Shaping a Minibinder for the Synaptotagmin-10 C2 Domain

Our starting design is a 70-residue minibinder that lays two helices across the strands and adjoining loops of its target, a C2 domain of human Synaptotagmin-10. Every structure and effect on binding here is a computed best guess, and none has been measured.

Target sequence: DLGEIMFSLCYLPTAGRMTLTVIKCRNLKAMDITGSSDPYVKVSLMCEGRRLKKRKTTTKKNTLNPVYNEAIIFDIPPENVDQVSLSIAVMDYDRVGHNEVIGVCRTGLDAEGLGRDHWNEMLAYHRKPITHWH

Starting binder: SKEKIIKDFTDEYKSNMKENYQNFVDQYKEDVADGINVTKEEMEEHWEEVEEAGEELFKFLLKELIKELQ

A model of the two together, with the target as the first chain:
Amino acid sequence: DLGEIMFSLCYLPTAGRMTLTVIKCRNLKAMDITGSSDPYVKVSLMCEGRRLKKRKTTTKKNTLNPVYNEAIIFDIPPENVDQVSLSIAVMDYDRVGHNEVIGVCRTGLDAEGLGRDHWNEMLAYHRKPITHWH
Amino acid sequence: SKEKIIKDFTDEYKSNMKENYQNFVDQYKEDVADGINVTKEEMEEHWEEVEEAGEELFKFLLKELIKELQ
């Protein structure tokens, strides 16, 4: 198994502001032979398969259970909020080689399961941060 | 000790916010280099929102930590 990520979603329709807070990950799969990783989280705002914007957290050193508690802000007008989604990728930073993907999840109305349910809950409870493990 | 746990938690938050600010600024520079029209005022406004969200989360998590230590 690749591990879990906890994040919250909060939407303020009057401001057209969505706040994604990347809280922490646990039990991440180690990507190198030493059994460690330097994880960071890359978040891409997607519309119709195209990436509109990307953001990333800081990189945590040598941990499979990183704690971030970092907010990322996206300006999403209320008329567009049902047309976008977030692709959330936990990456392993490698100074020498290529950064590798540890795991990916997605949230949005076109996602499945918890990813869709989390987004719907965000939309149903405006101005309230909604937190789940993925 | 309980006091050391709380101090370490608080110190880590402060350190993470400093690192996050540098990370935020670096991403703003990347946006500008890529030709994205982002003003300094927009950057500062978004950082204020990030900082406020971080402070609210910290206060919540600290409260939960203190309850757990009782």
């Amino acid at each position: 198994d690749l591990g879990e990520i906890m994040f919250s979603l909060c939407y303020l329709p009057t401001a057209g502001r969505m706040t994604l807070t990347v809280i922490k990950c646990r039990n991440l799969k180690a990507m190198d032979i030493t059994g460690s990783s330097d994880p960071y989280v890359k978040v891409s705002l997607m519309c119709e398969g195209r990436r509109l914007k990307k953001r990333k957290t800081t990189t945590k050193k040598n941990t499979l259970n990183p704690v971030y508690n970092e907010a990322i802000i996206f300006d999403i007008p209320p008329e567009n909020v049902d047309q976008v989604s977030l692709s959330i990728a936990v990456m392993d930073y490698d100074r020498v080689g290529h950064n590798e993907v540890i795991g990916v999840c997605r949230t949005g109305l076109d996602a499945e399961g918890l990813g869709r349910d989390h987004w719907n809950e965000m939309l149903a409870y405006h101005r309230k941060p909604i937190t789940h493990w993925h | 000790s309980k006091e050391k746990i709380i101090k370490d938690f608080t110190d880590e938050y402060k350190s993470n916010m400093k690192e996050n600010y540098q990370n935020f600024v670096d991403q703003y520079k990347e946006d500008v280099a890529d030709g994205i029209n982002v003003t300094k005022e927009e950057m500062e406004e978004h950082w204020e929102e990030v900082e406020e969200a971080g402070e609210e989360l910290f206060k919540f998590l600290l409260k939960e930590l203190i309850k757990e230590l009782q």

On the binder's first helix, N16 hydrogen-bonds to target K60, E19 and N23 rest against target T58, and N20 meets target E70. Binder N23 and Q27 hydrogen-bond to the backbone of target K56, while target R55 lies against binder Q27 and forms a salt bridge with binder D31. On the second helix, H46 hydrogen-bonds to target D75, E49 pairs with target R17 and touches target I73, and V50 and L57 meet target A71 and N69, respectively.

Each mutant is made from the template, meaning the best binder so far, and compared with it.

If N23Y and E49D go into the binder, is the complex more or less stable? Far less stable, by prediction, with no reliable pose. Tyrosine may not fit where N23 bonds to the target backbone, and aspartate may fall short of target R17. Either could be responsible.

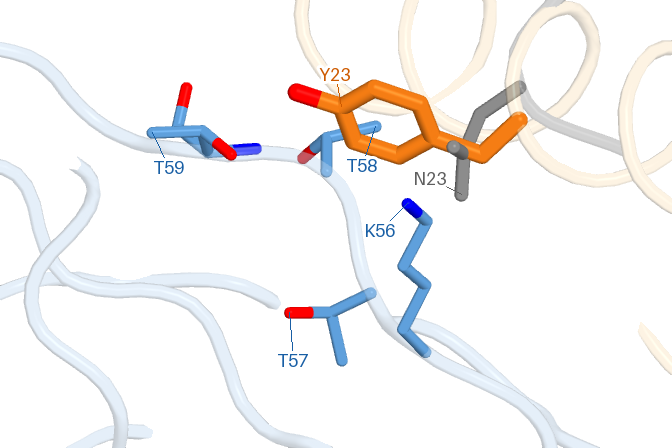
N23Y overlaid on the template pose, with the old side chain gray, the new one orange and target K56 to T59 blue. Only one of the repeated predictions is pictured each time, with dashes for its possible hydrogen bonds; some don't hold up in repeat predictions, and the text doesn't count them.

Do Q27H and A53M impair binding? Yes, predicted binding suffers. Histidine replaces the glutamine beside target R55 and K56, and methionine enlarges a second-helix residue that only grazes target A71. The mutant's placement is too uncertain to show why it loses.

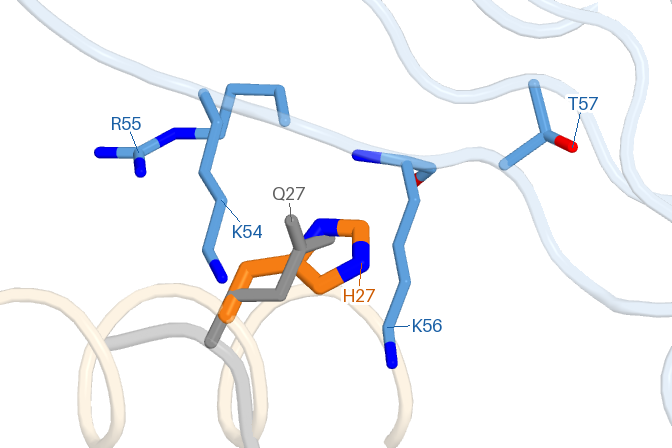
Q27H overlaid on the template pose, beside target K54 to T57.

Do Q27W and L57Y make a better or a worse binder? A much worse one is predicted, without a trustworthy pose. The large rings may crowd the places where glutamine meets target R55 and leucine meets target N69.

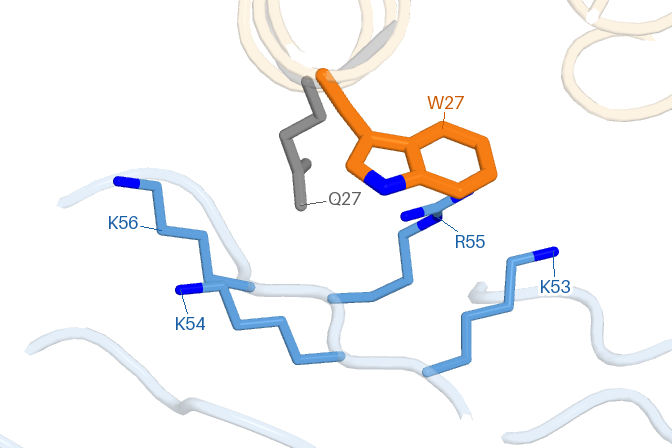
Q27W overlaid on the template pose, near target K53 to K56.

Does the mutant with E12Q, H46Q and E51K lose or gain affinity? It loses a great deal of predicted affinity. Neither glutamate steadily touches the target, so the bond from binder H46 to target D75 is one suspect. But the binder also becomes less negative, and no dependable pose separates these explanations.

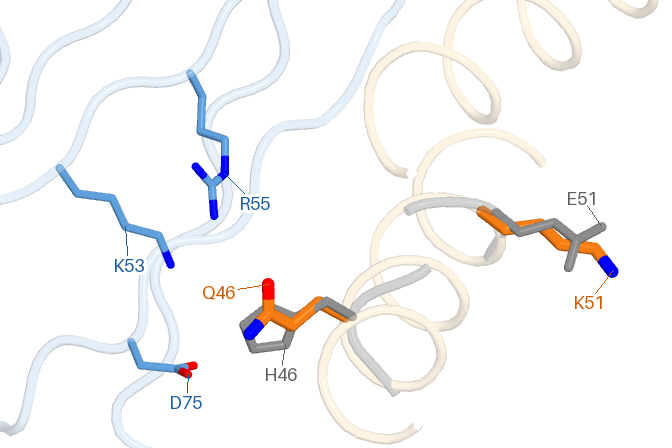
H46Q and E51K overlaid on the template pose, with target K53, R55 and D75.

Tighter or looser binding after E19K and H46W? Far looser, as modelled, with no settled placement. Lysine beside target T58 may be repelled by nearby target K60, and tryptophan may be awkwardly large opposite target D75.

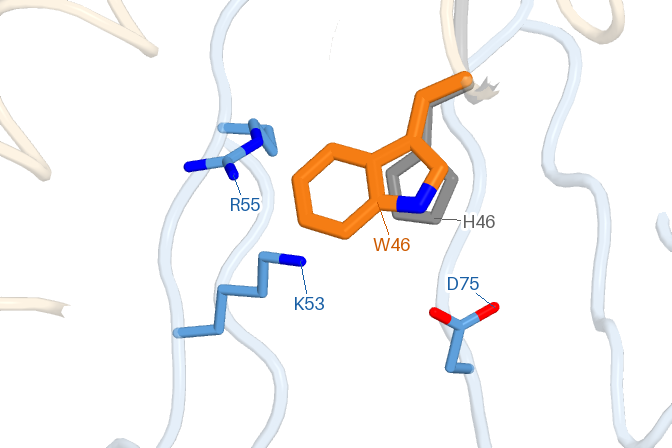
H46W overlaid on the template pose, with target K53, R55 and D75.

How does binding shift if the binder takes on E19N and N20H? It is expected to stay about level, and the template is kept. Binder H20 lies against target E70 as asparagine does, while the shorter N19 only brushes target T58. These positions seem to allow some polar substitutions.

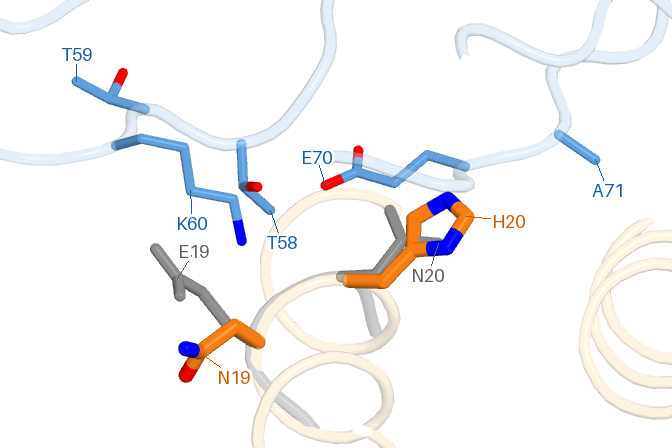
N20H and E19N among target T58, K60 and E70.

With E42Q and G54A, is the complex more or less stable? Much less stable in the prediction, and its arrangement is uncertain. Neither original second-helix residue keeps steady contact with the target, so the contacts leave this loss unexplained.

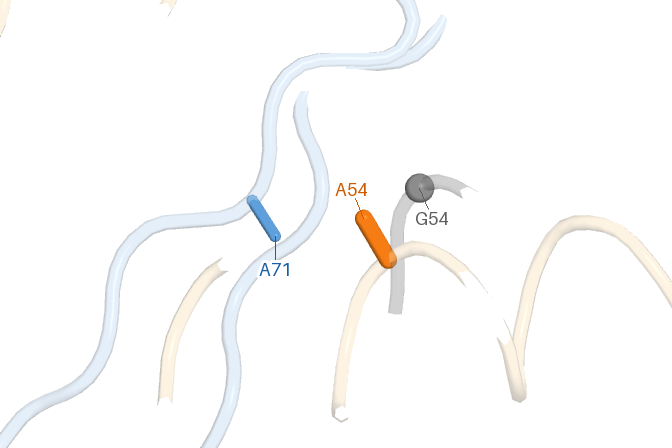
G54A shown with target A71.

Do E30F, A53T and L61G impair binding? Yes, modelled binding falls sharply, and no clear pose emerges. Binder E30 has no steady partner, while A53 and L61 only skim target A71 and N69. Glycine and the branched threonine both tend to weaken helices, so the second helix itself may suffer.

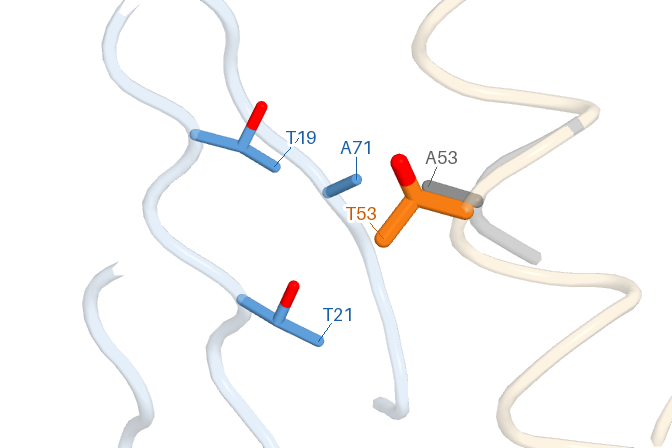
A53T overlaid on the template pose, near target T19, T21 and A71.

Is the binder better or worse with H46N and L61I? Far worse, the prediction says, though it offers no reliable structure. Asparagine has less reach than the histidine that bonds to target D75, and isoleucine, near target N69, generally suits a helix less well than leucine. Either might matter.

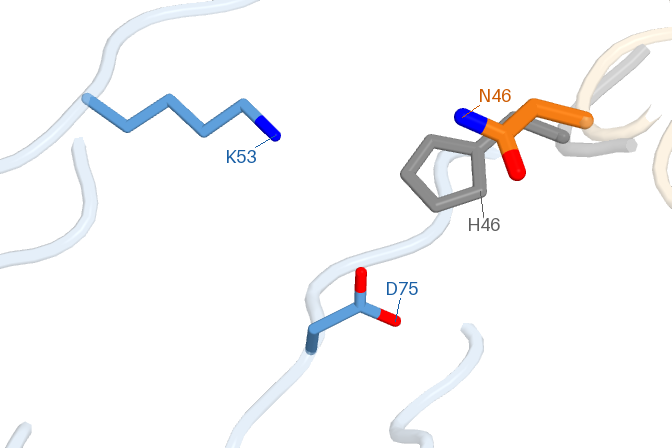
H46N overlaid on the template pose, with target K53 and D75.

Is affinity lost or gained with N20K, D31Y and L61N? Computed affinity drops steeply, leaving the pose unresolved. Tyrosine cannot keep the salt bridge to target R55, a plausible cost, although the residues facing target E70 and N69 change too.

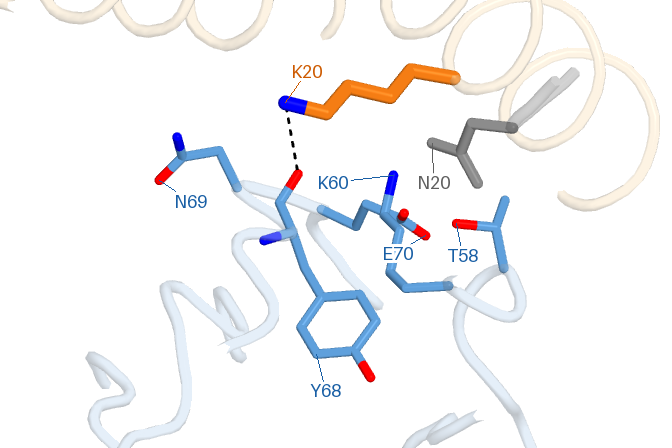
N20K among target K60, Y68, N69 and E70.

Tighter or looser after E19T, N20K and L57Q? Much looser, by prediction. You might expect lysine to pair with target E70, but no credible pose supports that. Target K60 could repel it, or the other mutations could spoil the fit against target T58 and N69.

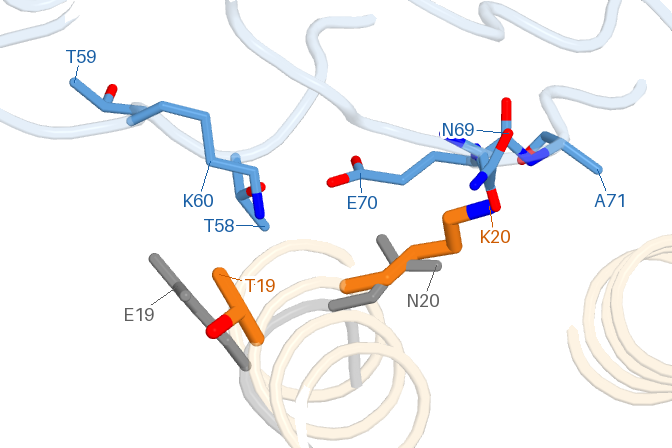
N20K and E19T overlaid on the template pose, near target T58, K60 and E70.

How does binding shift with Q27Y and A53M? It is predicted to weaken greatly. Tyrosine, like tryptophan, may be too bulky to preserve the bond to the backbone of target K56. With the placement in doubt, we cannot see what methionine does.

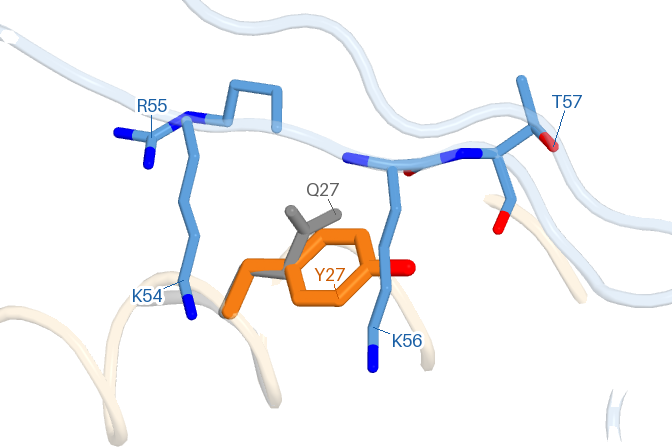
Q27Y overlaid on the template pose, beside target K54 to T57.

If Q27H and H46Q go in together, is the complex more or less stable? Far less stable, as computed. Each helix has a hydrogen-bonding residue replaced, one facing target K56 and the other target D75, but there is no firm pose to tell us whether either bond survives.

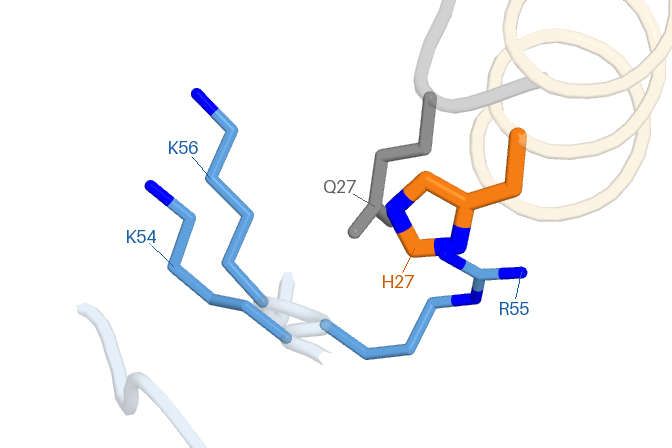
Q27H beside target K54, R55 and K56.

Do N23Q, Q27D and D31E impair binding? Yes, severely in the prediction, and the binder finds no definite seat. All three residues facing target R55 and K56 stay polar but change length, which may upset the bonding geometry. Aspartate also lacks glutamine's hydrogen-bond donor.

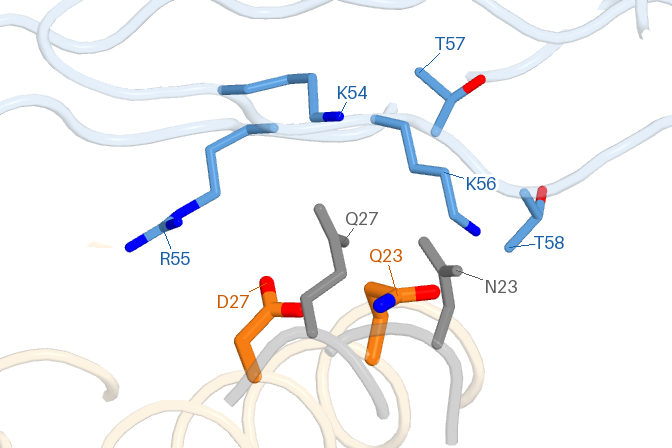
N23Q and Q27D along target K54 to T58.

Do Y13F, Q27H and A53M make a better or a worse binder? A far better one is predicted, and it becomes the template. Binder Y13 has no steady contact, whereas F13, lacking the hydroxyl, settles against target N69. Binder H27 preserves glutamine's contacts with target R55 and the K56 backbone, and binder M53 reaches target T19.

Elsewhere, binder E12 now meets target V67, and binder N16 bonds to that residue's backbone and leans on target Y68. Binder H46 gives up its bond to target D75, and binder E49 loses its packing against target R17 and I73. Recall that Q27H with A53M alone does worse than the start. Y13F therefore makes the difference in this combination, perhaps because a ring without a hydroxyl is easier to bury.

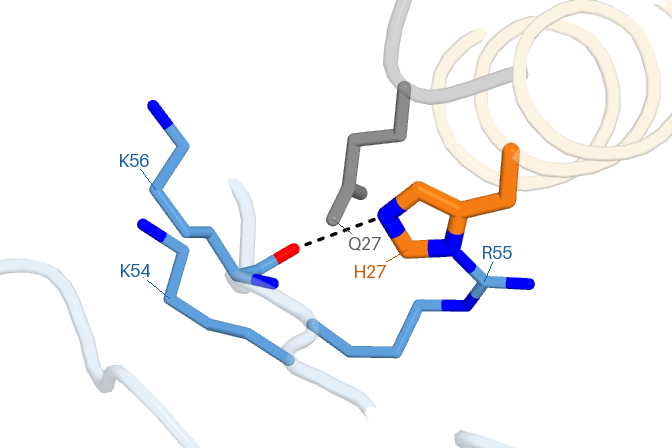
Q27H with target K54, R55 and K56.

Does this template lose or gain affinity with E19L, D31E and H46M? It loses heavily in predicted affinity, so the mutations are dropped. Binder L19 trades target T58 and a salt bridge with target K60 for contact with target E70. Binder E31 keeps a bridge to target K53, loses the one to target R55 and approaches the like-charged target D75. Binder M46 merely touches target R17, where histidine makes a hydrogen bond.

The pose also shifts, adding contacts with target A71, I73 and P129 but costing binder N16 its hold on target V67, Y68 and N69. The new contacts apparently cannot repay the lost polar ones.

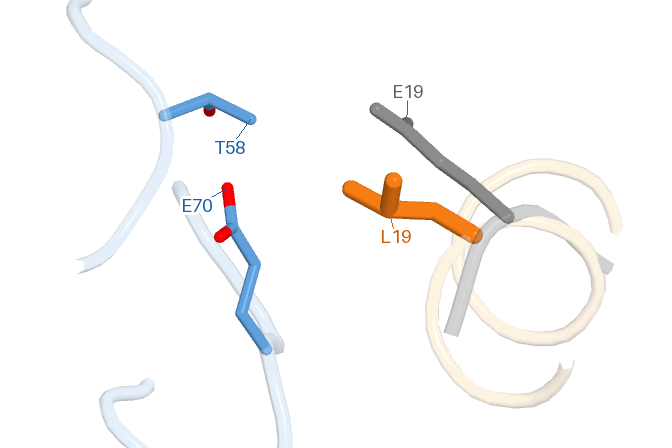
E19L near target T58 and E70, with the template overlaid on the mutant's pose.

Tighter or looser after H46Q and G54A? Tighter, as modelled, and both are carried forward. Binder Q46 rests against target I73 in place of histidine's bond to target R17. Binder A54, like glycine, makes no steady contact but may stiffen the helix. We cannot divide the credit. Both mutations appear in earlier losing mutants, so their value seems to depend on the surrounding sequence; here, the bond to target D75 is already gone.

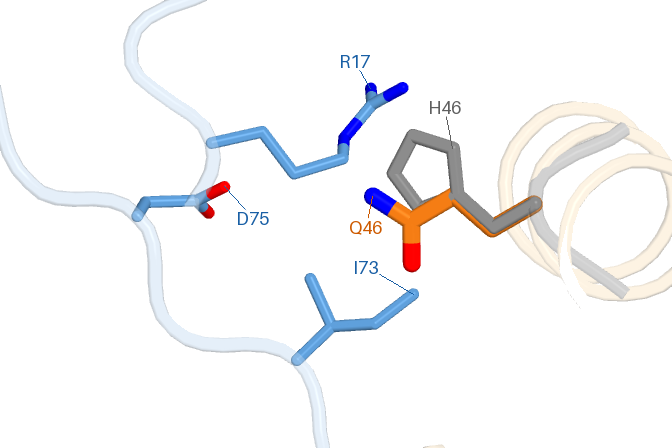
H46Q among target R17, I73 and D75.

The best design overall carries Y13F, Q27H, H46Q, A53M and G54A. It is predicted to bind far better than the start, with a confidently modelled interface.

Final binder: SKEKIIKDFTDEFKSNMKENYQNFVDHYKEDVADGINVTKEEMEEQWEEVEEMAEELFKFLLKELIKELQ

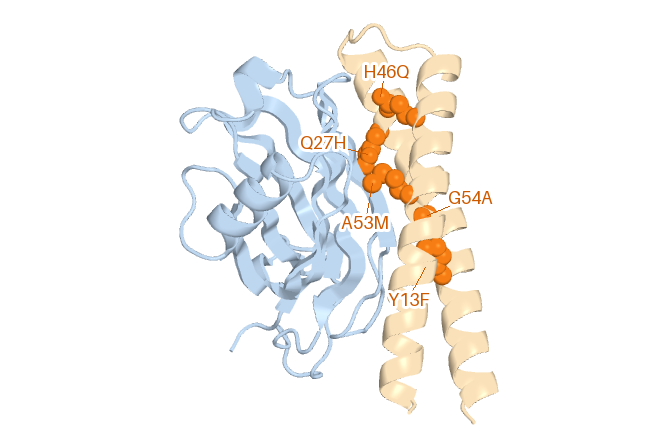
The final complex, with the target pale blue, the binder pale orange and the side chains that differ from the start as orange spheres.

What, then, does this target want? Along the binder's first helix, the predictions favor phenylalanine at 13 against target N69 and at 24 against target I73. They favor compact hydrogen-bonding side chains between and beyond these: N16 and N20 for the target backbone from V67 to N69, and N23 and H27 for that of K56. Acidic residues answer the target's positive charges, with binder E19 facing K60, E30 facing R55, D31 facing K53 and R55, and second-helix E49 facing R17.

Elsewhere on the second helix, they favor uncharged packing: Q46 on target I73, V50 on target A71, M53 on target C10 and T19, and L57 and L61 on target I23, with helix-friendly alanine at 54. Because the mutations come in groups, the warnings are tentative. The predictions lean against tyrosine or tryptophan at binder position 27, larger residues at 23, lysine at 20, replacing the leucines at 57 and 61, and changing the charge or reach of the acids at 31 and 49.